A phenylalanine on a surface loop is the landmark of this site on the target, a plastocyanin-like domain-containing protein. The site also takes in strands rich in hydrophobic side chains, a short stretch of helix and a loop histidine. The binder is a 125-residue nanobody (VHH). All structures and effects on binding described here are computed by a prediction model, not measured in a laboratory.

Target sequence: MYKGLLGAMIITAADRANPDDTPNDIDREFINLFMVFNENGEDEDEEGHLMHAINGTVFGNLPGLNMKKGDRVRWHFIGMGTEVDLHTPHWHGETVLHQGHRKDVVDLLPGTMTSADMTITNPGIWLYHCHVTDHITAGMIATYQVDE

Starting nanobody: DVQLVESGGGLVQPGGSLRLSCAASGRSLSNYLNGWFRQAPGKAREFVVAIVDDLVIKDAVSLEGRFTISRDNAKNTVYLQINSLRPEDTAVYYCASRELGFLQNVTSPETYDYWGQGTLVTVSS

The two are predicted to dock like this:
């Protein structure tokens, strides 16, 4: 994968899309890439320079996860990277519908993509992070904010 | 088993600055959710800012970036830098802590298990 050259394409069926191609059953969509970036260059064994990131940012430098009570939110997850990129996106304060099941955590492996739907009910600022403990402390943690 | 002691409060003039300290003992605050709250006279306790690891968590534009949290793990101390102080910032400031766990609303006082006794900040009118 090329450093800094990341993007996503979301494709919605025509009968489930608004004229601007957004889904007609959802108020907000978020795209989140979970990946460990190696800032060490060629030295992949040095843990001190590994960036455990969401959308290329660490420790809450992830803007734009803002919503309000009552929103129908679709989360899109992209898993990229190597064997250390076993990730489990997890939310405090809400659950999601994922593959027909109510969950508060979603599984994500390298080369996989998945989506989960959330109905927003709880105002506040909530933690949102990978549930792999080492990944949390290494930067794979952020928040989402719910307004009234 | 975690004890928190705030210091650094006092009387300041509008436009001034203060740095509050929250010294912890009993356990290292590494991997704890650490927050600052304030309570003005006759008001409910209000979230100011929090930190976990290097994630800084702040609510809304309402504080206009005047409040900055930092942590010194070697001193087991959390700081709150308050700049451009206004009379409406007059309050008792509390530091609070919680070990990370489930169902954490960062802005809710009920989330936090450990509290200091508070330090009074008075901004002259």

Numbering runs sequentially along each chain and follows no antibody scheme. At the start, the nanobody's CDR2 lies against target Phe59 and the nearby strands, while CDR3 makes backbone hydrogen bonds to target His92 and Ile125. Every replacement is in the nanobody, and each mutant is compared with the reference, the best design up to that point.

## Mutant 1: positions 55, 59, 102 and 106

Leu55Val/Asp59Asn/Phe102Ser/Val106Ala is predicted to impair binding. In the reference, binder Leu55 rests on target Phe59, Gly60, Ile141 and Ala142, binder Asp59 hydrogen-bonds to target Gln145, and binder Val106 meets target Leu127. Binder Phe102 is peripheral. The mutant cannot be placed reliably. Shrinking several hydrophobic side chains may cost packing, but no single replacement can be blamed.

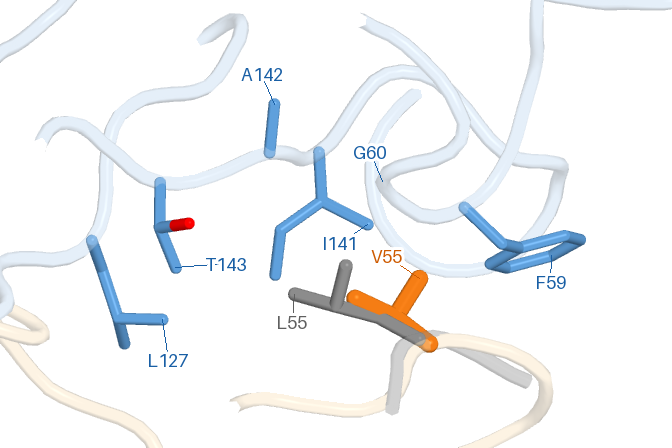
Leu55Val, overlaid on the reference pose near target Phe59, Gly60, Ile141 and Ala142, with the old side chain gray, the new one orange and target residues blue. Only one of the repeated predictions is pictured each time, with dashes for its possible hydrogen bonds; the text counts only contacts that most of the models share.

## Mutant 2: position 59

With Asp59His, predicted affinity falls. The CDR2 aspartate hydrogen-bonds to target Gln145, and with histidine there the model finds no dependable pose. A compact carboxylate probably suits the glutamine amide better than a bulkier, mostly neutral ring does.

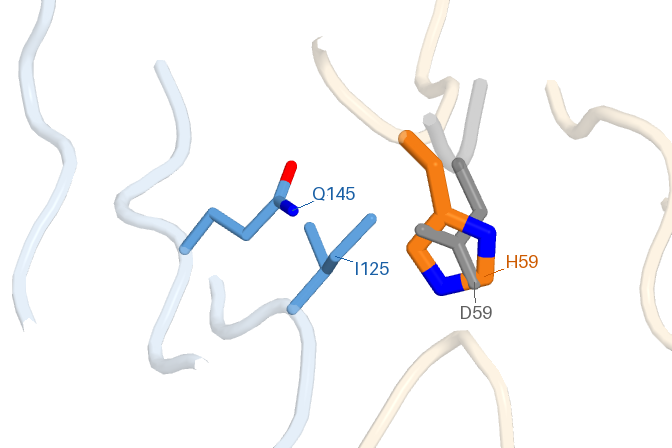
Asp59His beside target Ile125 and Gln145.

## Mutant 3: position 107

Thr107Ile is predicted to improve binding. The CDR3 threonine touches target Ile125, and isoleucine extends the contact to target Gly124. Nearby, binder Asn105 gains a hydrogen bond to the backbone of target Ile125, and binder Val106 now also presses against that residue. Isoleucine keeps the branched shape while exchanging a hydroxyl for hydrocarbon, which plausibly seats the loop more snugly on this strand. This mutant becomes the reference.

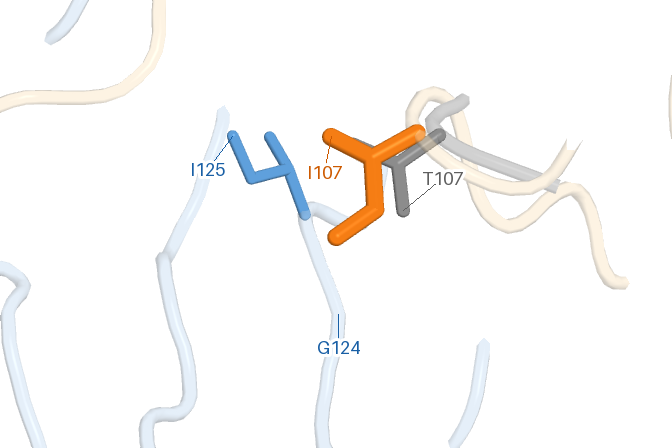
Thr107Ile with target Gly124 and Ile125.

## Mutant 4: positions 53, 59, 101 and 107

For Asp53His/Asp59Ile/Gly101Arg/Ile107Val, predicted affinity falls sharply. In the reference, binder Asp53 touches target Phe59 and Thr137, and binder Gly101 grazes target His92. No convincing complex emerges for the mutant. Isoleucine cannot keep the side-chain hydrogen bond to target Gln145, and valine has less reach toward target Gly124. Either could contribute, as could the bulk of the new histidine and arginine.

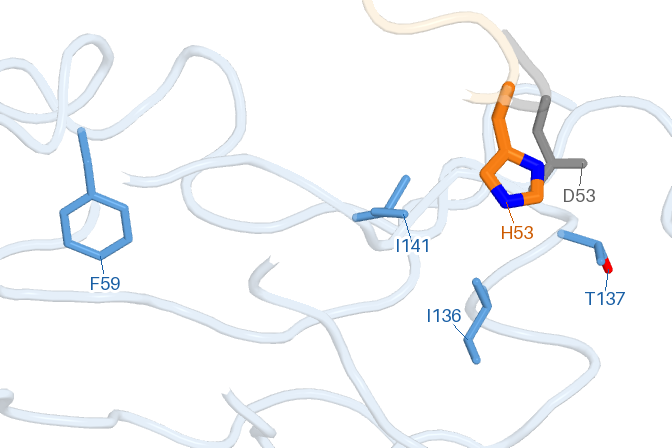
Asp53His among target Phe59, Ile136, Thr137 and Ile141.

## Mutant 5: position 100

Leu100Ile leaves predicted affinity about the same. This CDR3 leucine only brushes target Leu127, and its isomer makes no lasting contact, so there seems little to lose. The reference keeps leucine.

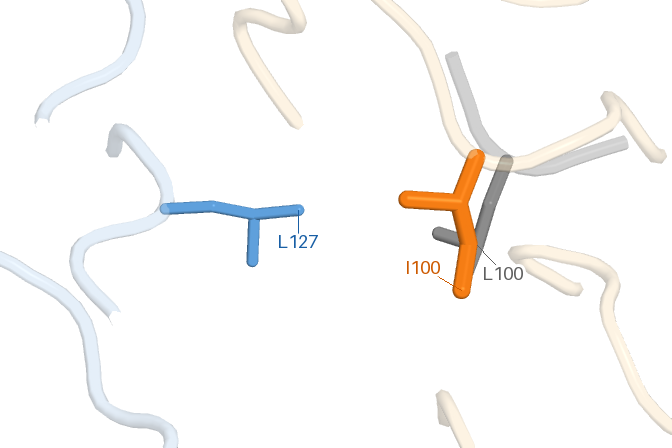
Leu100Ile near target Leu127.

## Mutant 6: position 53

With Asp53Leu, predicted affinity rises. Leucine keeps the aspartate's contacts with target Phe59 and Thr137 and also reaches target Ile136 in the helix. The two side chains are similar in shape, but a carboxylate is costly to strip of water against a largely nonpolar surface. Hydrocarbon is probably the better match, and the replacement joins Thr107Ile in the reference.

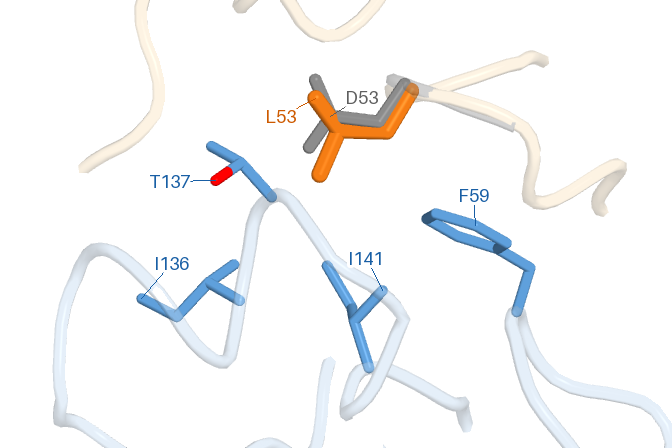
Asp53Leu with target Phe59, Ile136, Thr137 and Ile141.

## Mutant 7: positions 54, 57, 102 and 107

Asp54Ile/Ile57Ser/Phe102Leu/Ile107Trp is predicted to be severely damaging. Binder Asp54 normally leans on target Phe59, binder Ile57 on target Ile125 and Thr143, and binder Ile107 on target Gly124 and Ile125. The mutant's placement is uncertain. Serine may be too small and polar for this strand surface and tryptophan too large, though neither is tested alone.

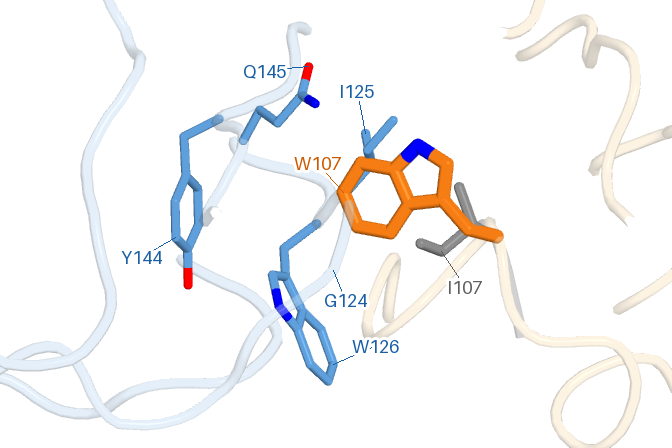
Ile107Trp, overlaid on the reference pose near target Gly124, Ile125, Trp126 and Gln145.

## Mutant 8: position 55

Leu55Met is predicted to be tolerated, with no clear gain. Methionine covers the same target residues, Phe59, Gly60, Ile141 and Ala142, and stretches to target Thr143. A flexible hydrophobic chain of similar volume apparently does the same job, and leucine stays.

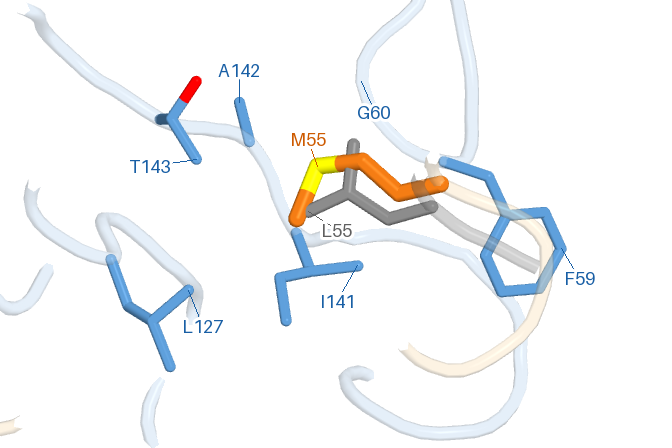
Leu55Met against target Phe59, Gly60, Ile141, Ala142 and Thr143.

## Mutant 9: position 105

Asn105Leu is predicted to impair binding greatly. In the reference, this CDR3 asparagine hydrogen-bonds to the backbone of target Pro123 and Ile125 and lies against target Trp126. With leucine, no reliable pose is found. Leucine is close in size but lacks the amide, so it would probably leave those backbone groups without a partner. Even beside hydrophobic side chains, exposed backbone has polar needs.

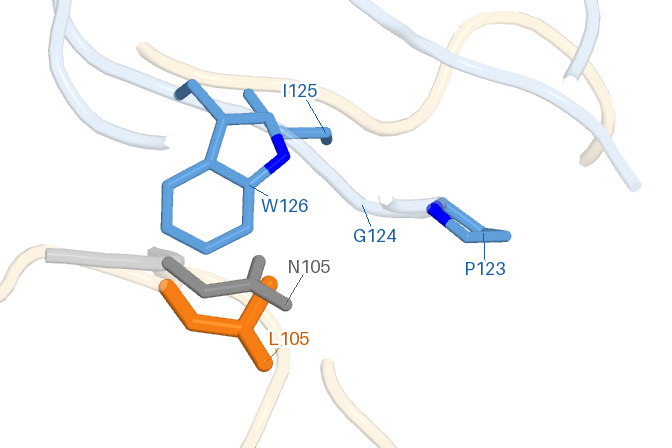
Asn105Leu alongside target Pro123, Gly124, Ile125 and Trp126.

## Mutant 10: positions 53, 104, 107 and 112

Leu53Gly/Gln104Met/Ile107Thr/Tyr112Trp is predicted to be damaging. Glycine gives up the contacts with target Phe59, Ile136 and Thr137, and threonine keeps target Ile125 but loses target Gly124. Methionine preserves the backbone hydrogen bond to target His92 and adds packing against target His92 and Leu127, while binder position 112 remains off the interface. The likeliest reading is that losing the two earlier gains outweighs anything methionine offers.

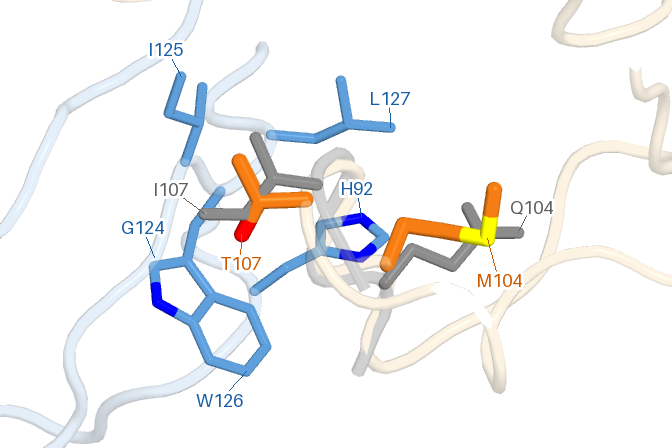
Gln104Met and Ile107Thr with target His92, Gly124, Ile125 and Leu127.

## Mutant 11: positions 52, 55, 57 and 102

With Val52Ile/Leu55Gln/Ile57Phe/Phe102Asp, predicted affinity falls steeply. Binder Val52 and Phe102 make only glancing contacts in the reference, whereas binder Leu55 and Ile57 sit squarely on the target. The model cannot settle on a pose for the mutant. A polar amide facing target Phe59 and Ile141, or a rigid ring crowding target Ile125, could explain this, but the effects cannot be separated.

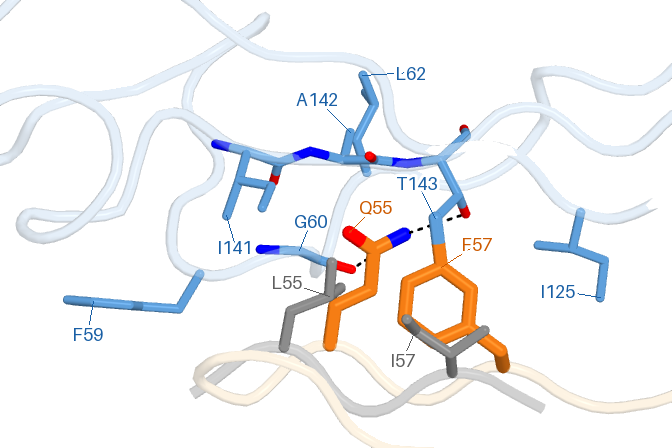
Leu55Gln and Ile57Phe near target Phe59, Ile125, Ile141 and Thr143.

## Mutant 12: position 30

Ser30Asp makes no appreciable difference to predicted affinity. Neither residue at this CDR1 position stays in touch with the target, so the added charge presumably faces solvent. It is not carried forward.

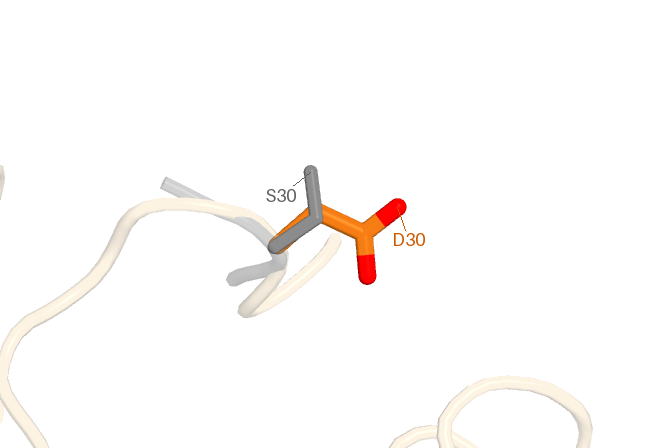
Ser30Asp, with no target residue close enough to be drawn.

## Mutant 13: position 54

Asp54Asn is predicted to be neutral for binding. Both side chains lie against target Phe59, which suggests that this contact does not depend on the negative charge. The reference retains aspartate.

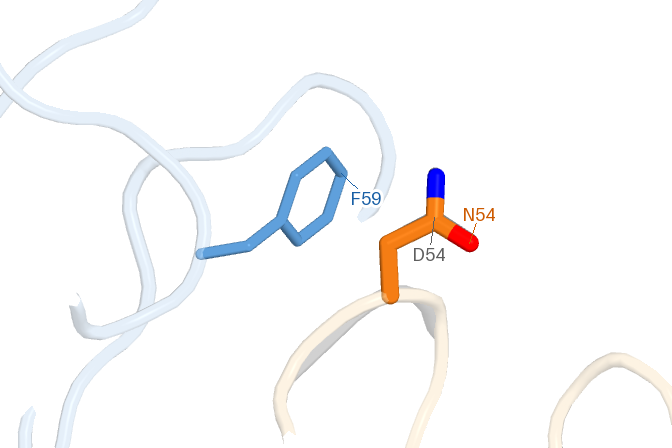
Asp54Asn next to target Phe59.

## Mutant 14: positions 53, 56, 107 and 108

Leu53Gly/Val56Thr/Ile107Thr/Ser108Pro is predicted to impair binding severely. It again removes the leucine that reaches target Ile136 and the isoleucine that reaches target Gly124, and this time no trustworthy pose remains. Binder Val56 and Ser108 have no stable target contacts in the reference, so contacts do not explain why the loss exceeds that of mutant 10. Proline might constrain CDR3 unfavorably, but that is conjecture.

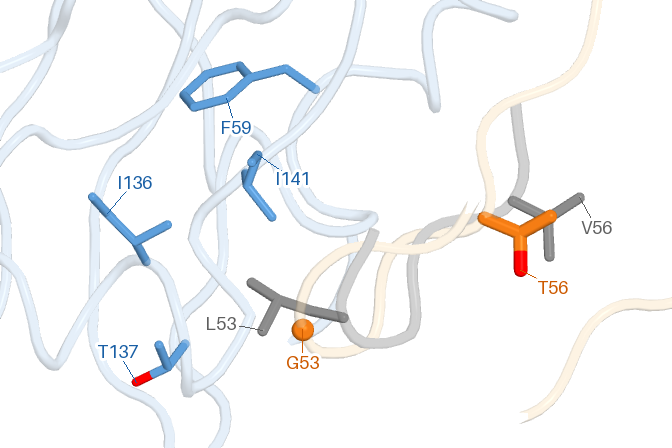
Leu53Gly and Val56Thr with target Phe59, Ile136, Thr137 and Ile141.

## Mutant 15: position 103

With Leu103Met, predicted affinity holds about level. The CDR3 leucine skims target His92 and Gly93, and methionine settles more firmly on that glycine. So small a surface probably offers little reward, and the reference is unchanged.

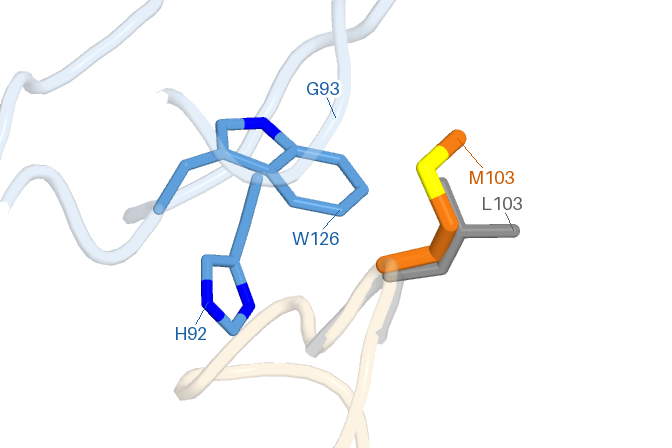
Leu103Met near target His92, Gly93 and Trp126.

## Mutant 16: position 106

Val106Arg is predicted to impair binding. Valine pairs backbone to backbone with target Ile125 and nestles against target Ile125 and Leu127. Arginine instead hydrogen-bonds to the backbone of target Pro123 and lies along target Gly124 and Trp126.

The neighbors change too. Binder Asn105 loses its bond to target Ile125 and its contact with target Trp126, and binder Ile107 leaves target Gly124. In exchange, binder Phe47 meets target Ile125, and binder Gln104 hydrogen-bonds to target Asp104 and the backbone of target Gly93. The long, charged side chain seems to push CDR3 out of its strand pairing, and the new contacts do not make up for it.

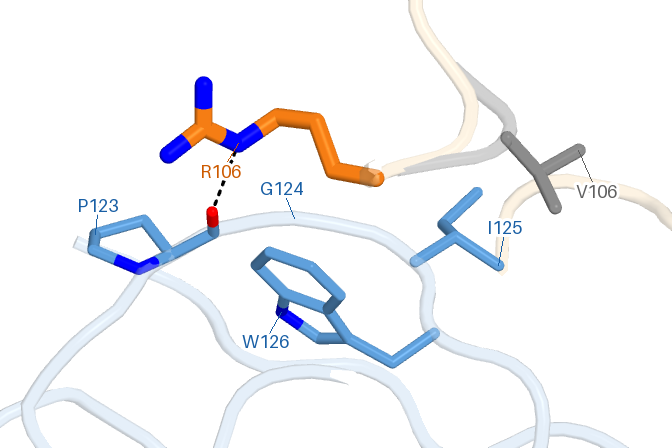
Val106Arg, with the reference overlaid on the new pose, beside target Pro123, Gly124, Ile125 and Trp126.

## Mutant 17: positions 56, 98, 103 and 109

Val56Thr/Arg98Val/Leu103Ala/Pro109Thr is predicted to be strongly advantageous. Binder Ala103 makes a backbone hydrogen bond to target His92, which the reference leucine only grazes. The other replaced positions have no persistent target contact before or after. The starting design made the same bond with leucine, so contacts alone do not explain a gain this large. A change in the preferred shape of CDR3 is possible, but no replacement can be singled out. All four are carried forward.

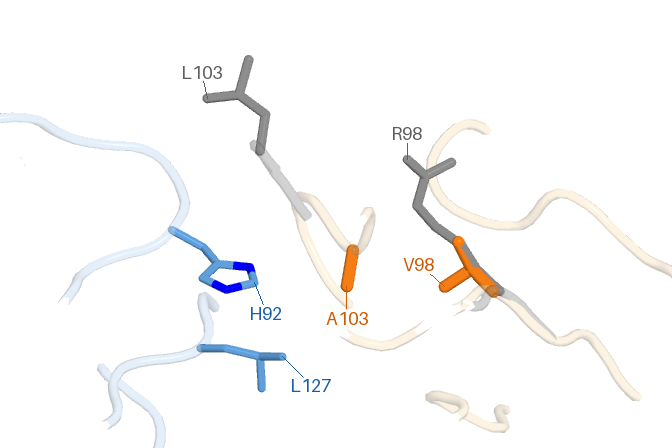
Leu103Ala and Arg98Val, with the reference overlaid on the new pose, shown with target His92 and Leu127.

## The final design

Mutant 17 is the best design overall, with a confidently modelled interface and predicted binding far better than at the start. It differs from the starting nanobody by Asp53Leu/Val56Thr/Arg98Val/Leu103Ala/Thr107Ile/Pro109Thr.

Final nanobody: DVQLVESGGGLVQPGGSLRLSCAASGRSLSNYLNGWFRQAPGKAREFVVAIVLDLTIKDAVSLEGRFTISRDNAKNTVYLQINSLRPEDTAVYYCASVELGFAQNVISTETYDYWGQGTLVTVSS

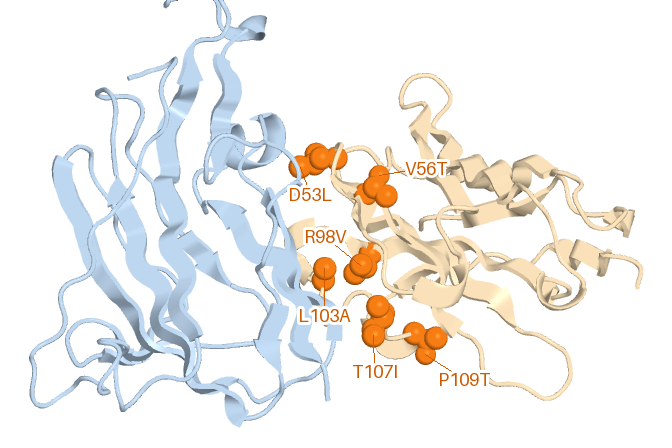
The whole final complex, with the target pale blue, the nanobody pale orange and the side chains that differ from the start as orange spheres.

## What this target wants

The predictions favor a hydrophobic CDR2 face around target Phe59. Leucine at binder position 53 covers that ring along with target Ile136, Thr137 and Ile141, and either leucine or methionine suits binder position 55. Binder position 54 accepts aspartate or asparagine. Binder Ile57 rests on target Ile125 and Thr143 and seems worth keeping, although it is only ever replaced in combination. At binder position 59, aspartate is the favored partner for target Gln145.

In CDR3, the predictions favor a close fit along the target strand that carries Ile125: binder Asn105 for hydrogen bonds to the backbone, Val106 for strand pairing and compact packing, and Ile107 for nonpolar cover. The binder backbone at position 103 adds a link to target His92, with alanine there favored as part of a set with binder Thr56, Val98 and Thr109.

The clearest things to avoid in the binder are histidine at 59, leucine in place of the amide at 105 and arginine at 106. Combinations that put small or polar side chains at 53, 55 or 57 also fare poorly in the predictions, while single replacements at the fringe change little. Added hydrocarbon is predicted to help where it meets nonpolar target surface, provided the hydrogen bonds to the target's backbone and its Gln145 are preserved.